Shaping a helical minibinder against a bacterial recombinase domain

An oily patch beside a polar loop poses two chemical problems at once. A binder must cover the nonpolar side chains closely enough to exclude water, and it must do so without burying polar groups that are then left with no hydrogen bond partner. The catalytic domain of a bacterial resolvase/invertase-type recombinase presents such a site, with leucine, isoleucine, valine and aromatic side chains lying next to asparagine, aspartate and arginine.

The target sequence is: MTESREPAQAVPKVAIYARVSSSAQRADLERQAERVGQYCTVRGYHVALVVKEVASGVNDNRPKLLSLLKDTSITRVVVEHRDRLTRFGFQYIDALFSVQGRVIEVVNPAHNDTEELLADLTSIIYSFCARLYGQRRAKRKTENVVQALRKREDA

The starting binder, 90 residues long, is: HEGETEEEAEARKARERAAYTRMYNMGRMETASLKAQRDLKEVMAAAVEAAEDKDEDLLEDLQDDIAELKGKISWMKIILELYEDAIAAL

Predicted starting complex, target first:
């Protein structure tokens, strides 16, 4: 049986990923990409591609990020902050990269004080209702509303 | 594992840790996805009642929350597909 082993020391193919949430922030997007580019130059990385995206950090409408995630030839993705990659699911993507022998490198990890974990949707409902009705009553209103939606869906 | 070099033993252990990590994260993601789908049905039920009550401000807020929840659920499904593809490539 012939053993097949990938070279462990392949030259890293590096990509920069930069993201802002609004097209009004496009100048900020360019400055972000420049800062990450300078970081990569200092470290001697050969940057194969620079990906710039205007998209939400939460939803699935991030086609450039998805293409980058699917391209396993990119062994290092460099982002300025964790939330530039994604506001939701960072640790799952980071773990996926690790098992693929890939790296997500974050330029400013010390400034990441809010990583949005997979949120409990029930928490979202309670937080929203709490603004309208106060904490003690939010649970009851949510339960009534949930019942009405279930009735319609079952019909 | 007799006959292995130190490099071979480290590579084998790394593959074993990676497989465990993938299974663990897939399980967490699947559990979260099922919970997210249940909660989306609940928020949709909330929106129907708000519409029936003619509470237009609440309905608008719930519609925004529904769109965000749908986006998160779809993103989770994409991440799970990436994990499945990674396992298939082994």
């Amino acid at each position: 049986m012939t053993e097949s082993r990938e070279p462990a020391q392949a030259v890293p193919k590096v990509a920069i990923y930069a993201r802002v949430s609004s097209s009004a922030q496009r100048a900020d997007l360019e400055r972000q990409a420049e800062r990450v580019g300078q970081y990569c130059t200092v470290r001697g990385y050969h940057v194969a591609l620079v990906v710039k995206e205007v998209a939400s950090g939460v939803n699935d409408n991030r086609p450039k990020l998805l293409s980058l995630l699917k391209d396993t030839s990119i062994t290092r993705v460099v982002v300025e902050h964790r939330d530039r990659l994604t506001r939701f699911g960072f640790q799952y993507i980071d773990a996926l990269f690790s098992v693929q022998g890939r790296v997500i490198e974050v330029v400013n990890p010390a400034h990441n004080d809010t990583e949005e974990l997979l949120a409990d949707l029930t928490s979202i409902i309670y937080s929203f209702c709490a603004r309208l009705y106060g904490q003690r009553r939010a649970k009851r209103k949510t339960e009534n509303v949930v019942q009405a939606l279930r009735k319609r869906e079952d019909a | 594992h007799e006959g292995e070099t130190e490099e071979e033993a480290e590579a084998r252990k790394a593959r074993e840790r990676a497989a465990y990590t993938r299974m663990y994260n897939m399980g967490r993601m699947e559990t979260a996805s099922l919970k997210a789908q249940r909660d989306l049905k609940e928020v949709m039920a909330a929106a129907v009642e708000a519409a029936e009550d003619k509470d237009e401000d609440l309905l608008e807020d719930l519609q925004d929350d529904i769109a965000e929840l749908k986006g998160k659920i779809s993103w989770m499904k994409i991440i799970l597909e990436l994990y499945e593809d990674a396992i298939a490539a082994l």

All structures and outcomes described here are computed predictions, and none has been tested in the laboratory.

The starting binder uses two helices. On the first, A18 and R22 rest on target V99, while N25, R28 and M29 gather around target Y92. On the second, W75 lies against target N59, D60, R62, L65 and L69 and forms a hydrogen bond to the backbone of target F88. Further along, binder I79, L82 and Y83 cover target L69, K70, Y92, I93 and L96 between them. Each design is made from the best one so far, called the reference, and is judged against it. Changes always refer to binder residues.

The first design, D57E, is predicted to be harmless, ranking about level with the reference. The change lengthens an acidic side chain on the second helix by one methylene group and preserves its charge. The pose shifts, but neither aspartate nor glutamate holds a steady contact with the target, so there is little to gain or lose. The starting binder remains the reference.

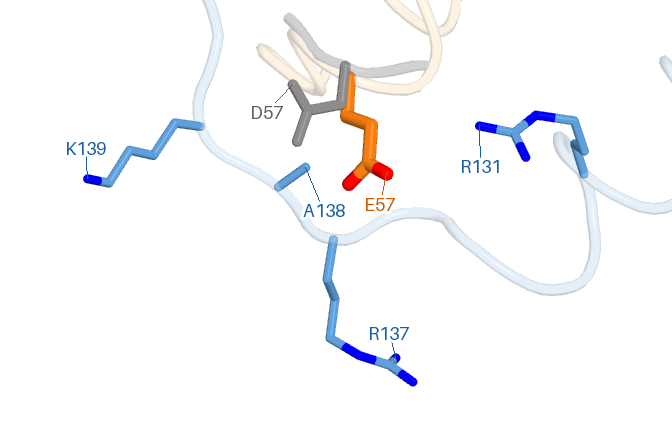
D57E near target R131, R137, A138 and K139, with the old binder laid onto the new pose; in the close-ups the old side chain is gray, the new one orange and the target's residues blue. Throughout, dashed lines are the polar contacts of just the one model drawn; some don't hold up in repeat predictions, and the text doesn't count them.

I79L, also on the second helix, is predicted to strengthen binding. Isoleucine here touches only target I93, whereas leucine reaches both I93 and Y92. The two side chains are isomers, but leucine branches one carbon further from the backbone, which suits a helix and may place its methyl groups better between these two neighbours. The pose shifts as well. Binder N25 moves from target Y92 to A95, binder V43 and A46 pick up target F128 and L132, and binder Y83 loses its hydrogen bond to the backbone of target Y92. The gain may therefore reflect the whole adjustment. L79 is carried forward.

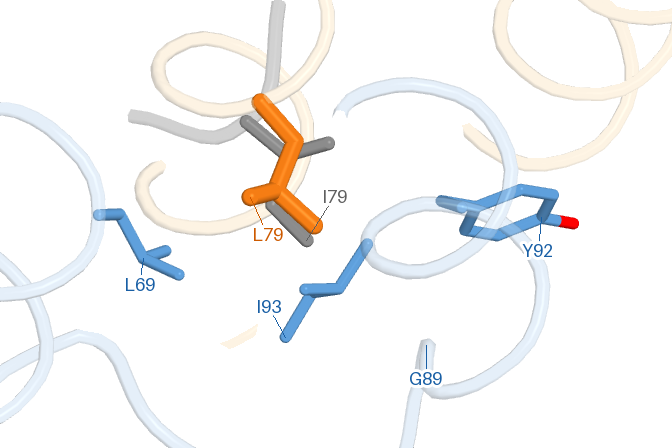
I79L with target L69, G89, Y92 and I93.

Three changes on the first helix, E16K/A32D/A46Y, together give what is expected to be a stronger binder. Position 16 reverses its charge but has no steady target contact before or after. D32 keeps the alanine's contact with target Y92 and adds a hydrogen bond to it, as a carboxylate readily can with tyrosine. Y46 extends the alanine's contact with target L132 to include Y133. Either new interaction could help, but this design cannot apportion the credit. All three changes enter the reference.

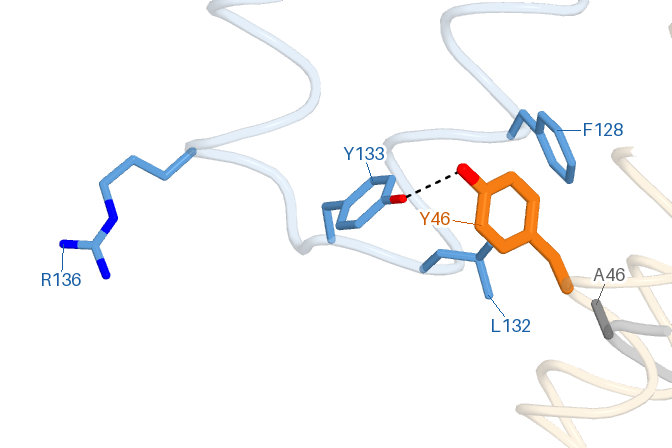
A46Y with target F128, L132, Y133 and R136.

With L82W, binding is predicted to weaken sharply. In the reference, this leucine on the second helix sits against target L69, K70 and L96. With tryptophan, the binder has no reliable placement on the target, so no new contacts can be described. A rigid double ring is probably too large for a space that leucine already fills. L82 stays.

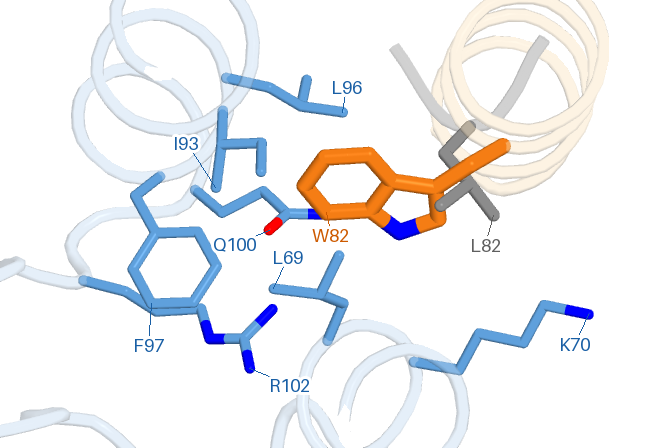
L82W with target L69, K70, I93, L96, F97, Q100 and R102.

Y83H, one residue along, is far inferior by the score. The tyrosine lies across target A95, L96 and V99. In a shifted pose, histidine touches target Y92 and L96 and forms a hydrogen bond to the backbone of Y92, but it gives up A95 and V99. The smaller, more polar ring plausibly covers this nonpolar surface less well, and an added hydrogen bond does not guarantee a better design. The tyrosine is retained.

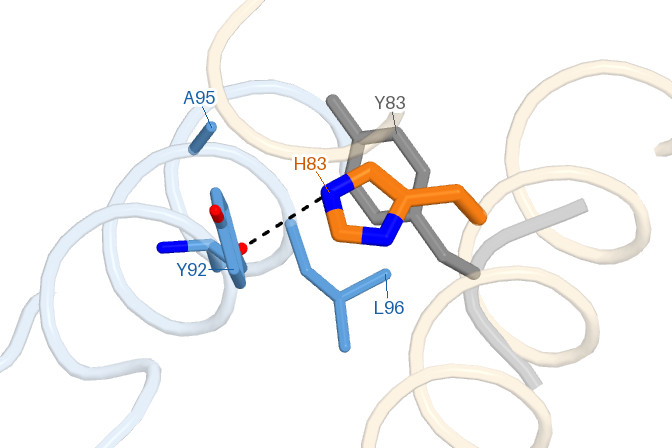
Y83H with target Y92, A95 and L96, the old binder laid onto the new pose.

Y46P is predicted to be very harmful. The tyrosine's contacts with target L132 and Y133 give way to a complex with no dependable pose. Proline lacks the amide hydrogen needed for a helical hydrogen bond and constrains the backbone, so distortion of the first helix is a likely cause. The reference is unchanged.

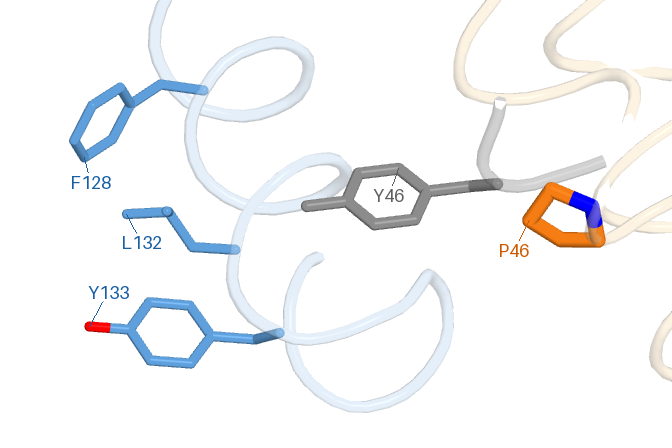
Y46P with target F128, L132 and Y133.

The design carrying L62I is expected to be a much weaker binder. Leucine at this position on the second helix rests against target F128, and with isoleucine the binder cannot be placed with confidence. Branching next to the backbone may disturb the helix or its packing, although the contacts alone do not explain so large an effect. The result agrees with position 79, where leucine is also preferred to its isomer. L62 is kept.

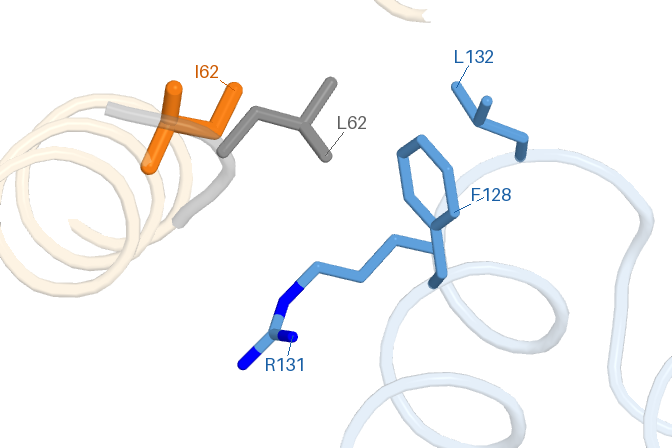
L62I with target F128, R131 and L132, the variant laid onto the earlier design's pose.

M29A, on the first helix, yields a design that is predicted to bind more tightly. Methionine touches target Y92, while alanine makes no steady contact, and the binder adopts a different pose. A lost contact cannot itself explain a gain. One reading is that the long side chain obstructs a better arrangement of the helix around Y92. This design becomes the reference, and its new pose means that earlier contacts can no longer be assumed.

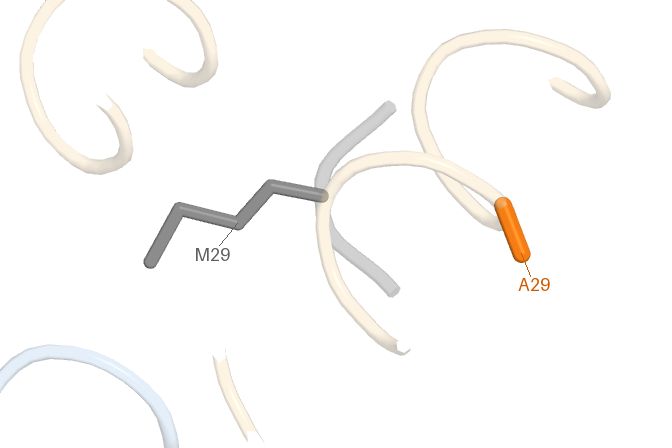
M29A, with the old binder laid onto the new pose and no target residue close enough to be drawn.

Y46A, which restores the starting residue, is predicted to be helpful. In the reference's present pose, the tyrosine has no steady target contact, and the alanine has none either. The pose shifts again, and the contacts at this position offer no explanation for the gain. Alanine favors helix formation, which could account for its faring so differently from proline. The value of a side chain evidently has to be reassessed when the pose changes. A46 is carried forward.

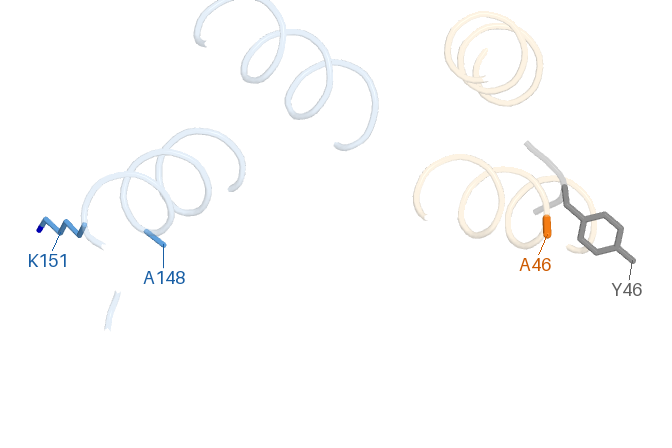
Y46A with target A148 and K151.

The combination M23W/L58F/Y83V is predicted to weaken binding severely. In the reference, M23 on the first helix touches target Y92 and A95. On the second helix, L58 has no steady target contact, while Y83 lies against target Y92 and L96 and forms hydrogen bonds to the backbone of both. The variant has no trustworthy pose. Valine can supply neither the ring nor the hydroxyl of tyrosine, consistent with the poor showing of histidine at 83, but the added bulk at 23 or 58 could also be responsible. None of the three is adopted.

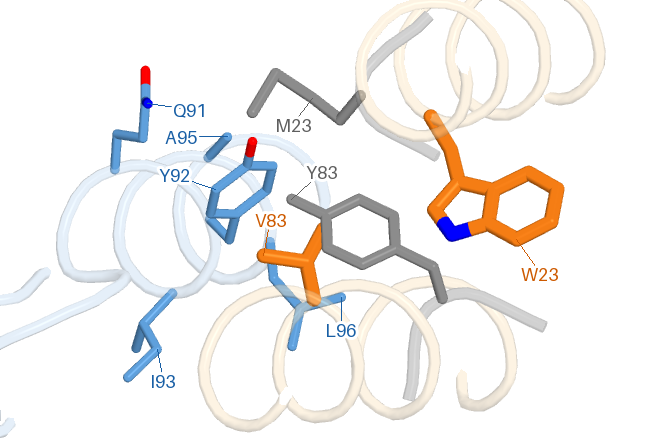
Y83V and M23W with target Q91, Y92, I93, A95 and L96, the variant laid onto the earlier design's pose.

By the score, A86I is greatly inferior to the reference. This alanine, late in the second helix, only grazes target L96 and Q100. Isoleucine makes a firmer contact with L96, but the pose shifts, binder M26 and L79 lose target Y92, and binder L82 loses target L66. The branched side chain seems to act as a wedge, gaining one local contact at the expense of several others. A86 remains.

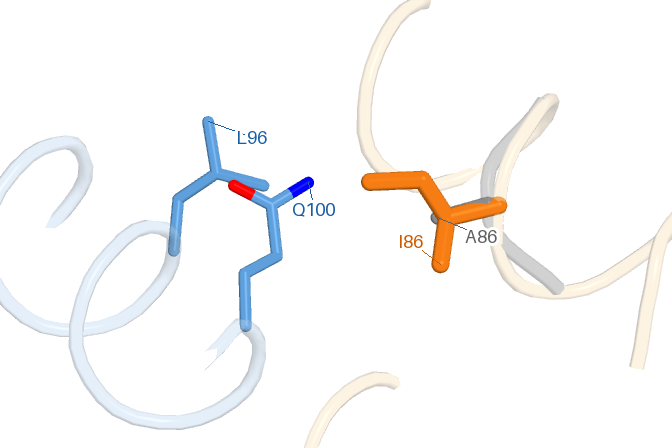
A86I with target L96 and Q100, the old binder laid onto the new pose.

Y20R/E30R/M44F, all on the first helix, is predicted to bind far more weakly. In the reference, Y20 covers target L96 and V99, E30 lies against target F88 and Y92 with a hydrogen bond to the latter, and M44 has no steady target contact. No convincing pose emerges for the variant. Arginine at 20 would bring charge to a nonpolar patch, and at 30 it would replace a hydrogen bond acceptor with a donor. Both are plausible costs, but neither is separated from the other or from M44F. The reference stands.

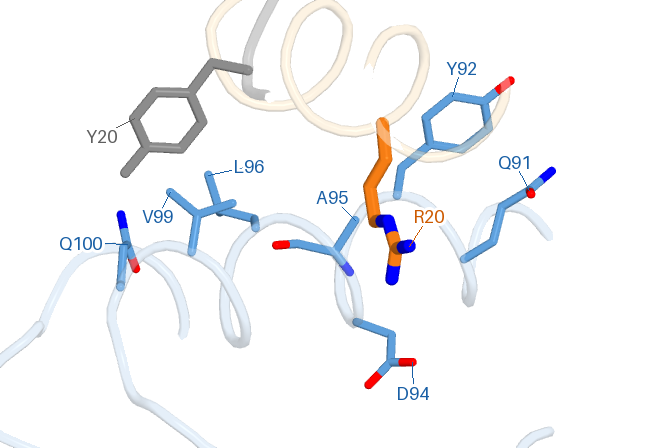
Y20R with target Q91, Y92, D94, A95, L96, V99 and Q100, the variant laid onto the earlier design's pose.

L82K is predicted to do great harm. Leucine now contacts target L66, L69, K70 and L96, whereas lysine merely brushes L96. Binder W75 gains target L66, but binder L79 loses target Y92. A charged amino group is poorly suited to a cluster of leucines and may also be repelled by target K70. Taken with the tryptophan result, this suggests that position 82 needs both nonpolar character and moderate size. The leucine is kept.

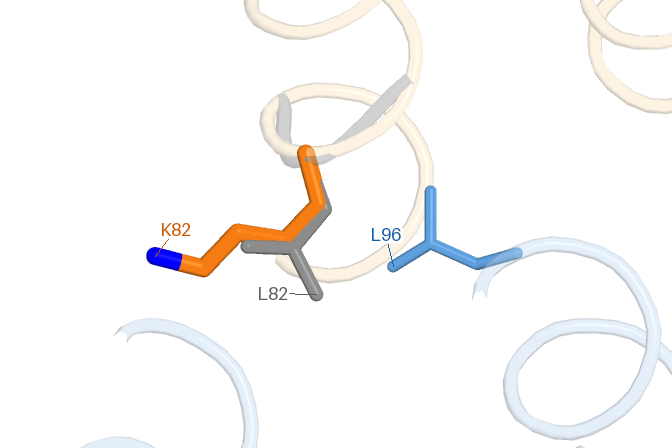
L82K with target L96, the old binder laid onto the new pose.

M23H/L34E/A86K is expected to make a far weaker binder. In the reference, M23 contacts target Y92 and A95, L34 on the first helix contacts target F88, and A86 lightly meets target L96 and Q100. The variant settles into no reliable pose. Each change puts a polar or charged group beside nonpolar target surface, and lysine, like isoleucine, may crowd position 86, but the individual effects are unknown. These changes are discarded.

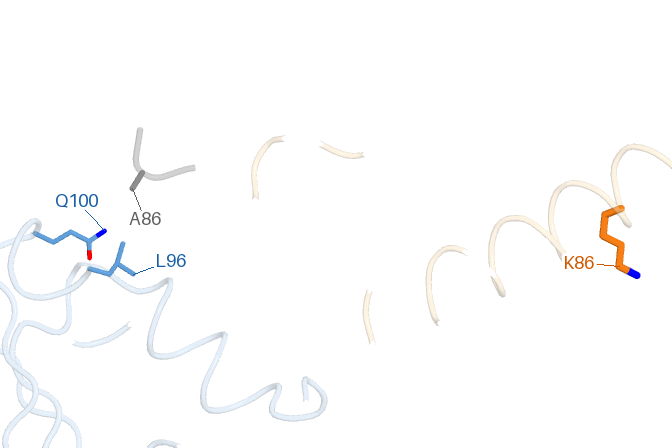
A86K with target L96 and Q100, the variant laid onto the earlier design's pose.

For T5S, predicted binding is essentially unchanged. The position lies in a loop near the binder's amino terminus, and neither threonine nor serine has a steady target contact. Removing a methyl group here appears to matter little, and the reference keeps T5.

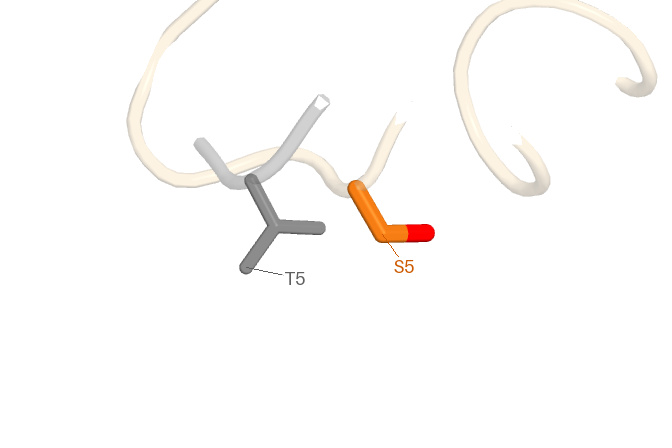
T5S, with no target residue close enough to be drawn.

The best design overall is the one produced by Y46A, and it differs from the start by E16K/M29A/A32D/I79L. It is far superior to the starting binder by the score, and its predicted interface is confident.

Its sequence is: HEGETEEEAEARKARKRAAYTRMYNMGRAETDSLKAQRDLKEVMAAAVEAAEDKDEDLLEDLQDDIAELKGKISWMKILLELYEDAIAAL

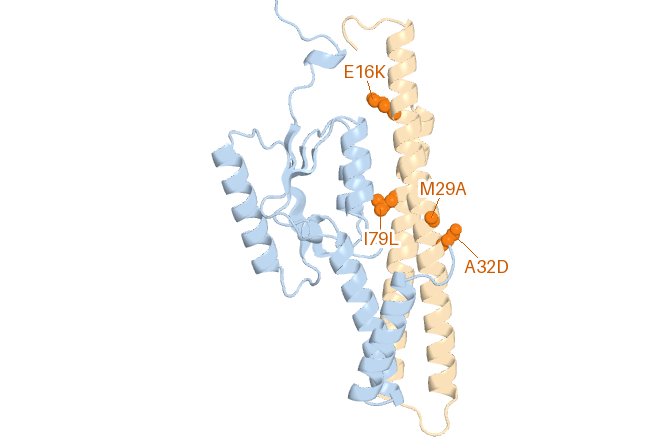
The whole final complex, with the target pale blue, the binder pale orange and the side chains that differ from the start shown as orange spheres.

The predictions favor a binder whose second helix lays closely fitted side chains along the target's nonpolar patch. Binder position 79 prefers leucine to isoleucine against target Y92 and I93. Position 82 favors leucine among target L66, L69, K70 and L96, and position 83 favors tyrosine, which covers target Y92 and L96 and bonds to their backbone. A small residue suits position 86. Toward the polar loop, binder W75 spans target N59, D60, R62, L65 and F88 and bonds to the F88 backbone, flanked by binder K72, S74, M76 and I78. These five residues are never varied, so their importance rests on modelled contacts alone.

The first helix completes the interface. Binder K16 and Y20 meet target V99, with Y20 also on L96. Binder M23, M26 and E30 surround target Y92, E30 supplying a hydrogen bond, and binder L34 rests on target F88. The evidence for particular side chains is less direct here, since none of these is changed alone. Alanine is favored at 29 and 46, while D32 and the earlier contacts with target F128, L132 and Y133 do not figure in the final interface. The predictions argue against charge or a bulky ring at 82, histidine at 83, added bulk at 86, isoleucine at 62 and proline within the first helix.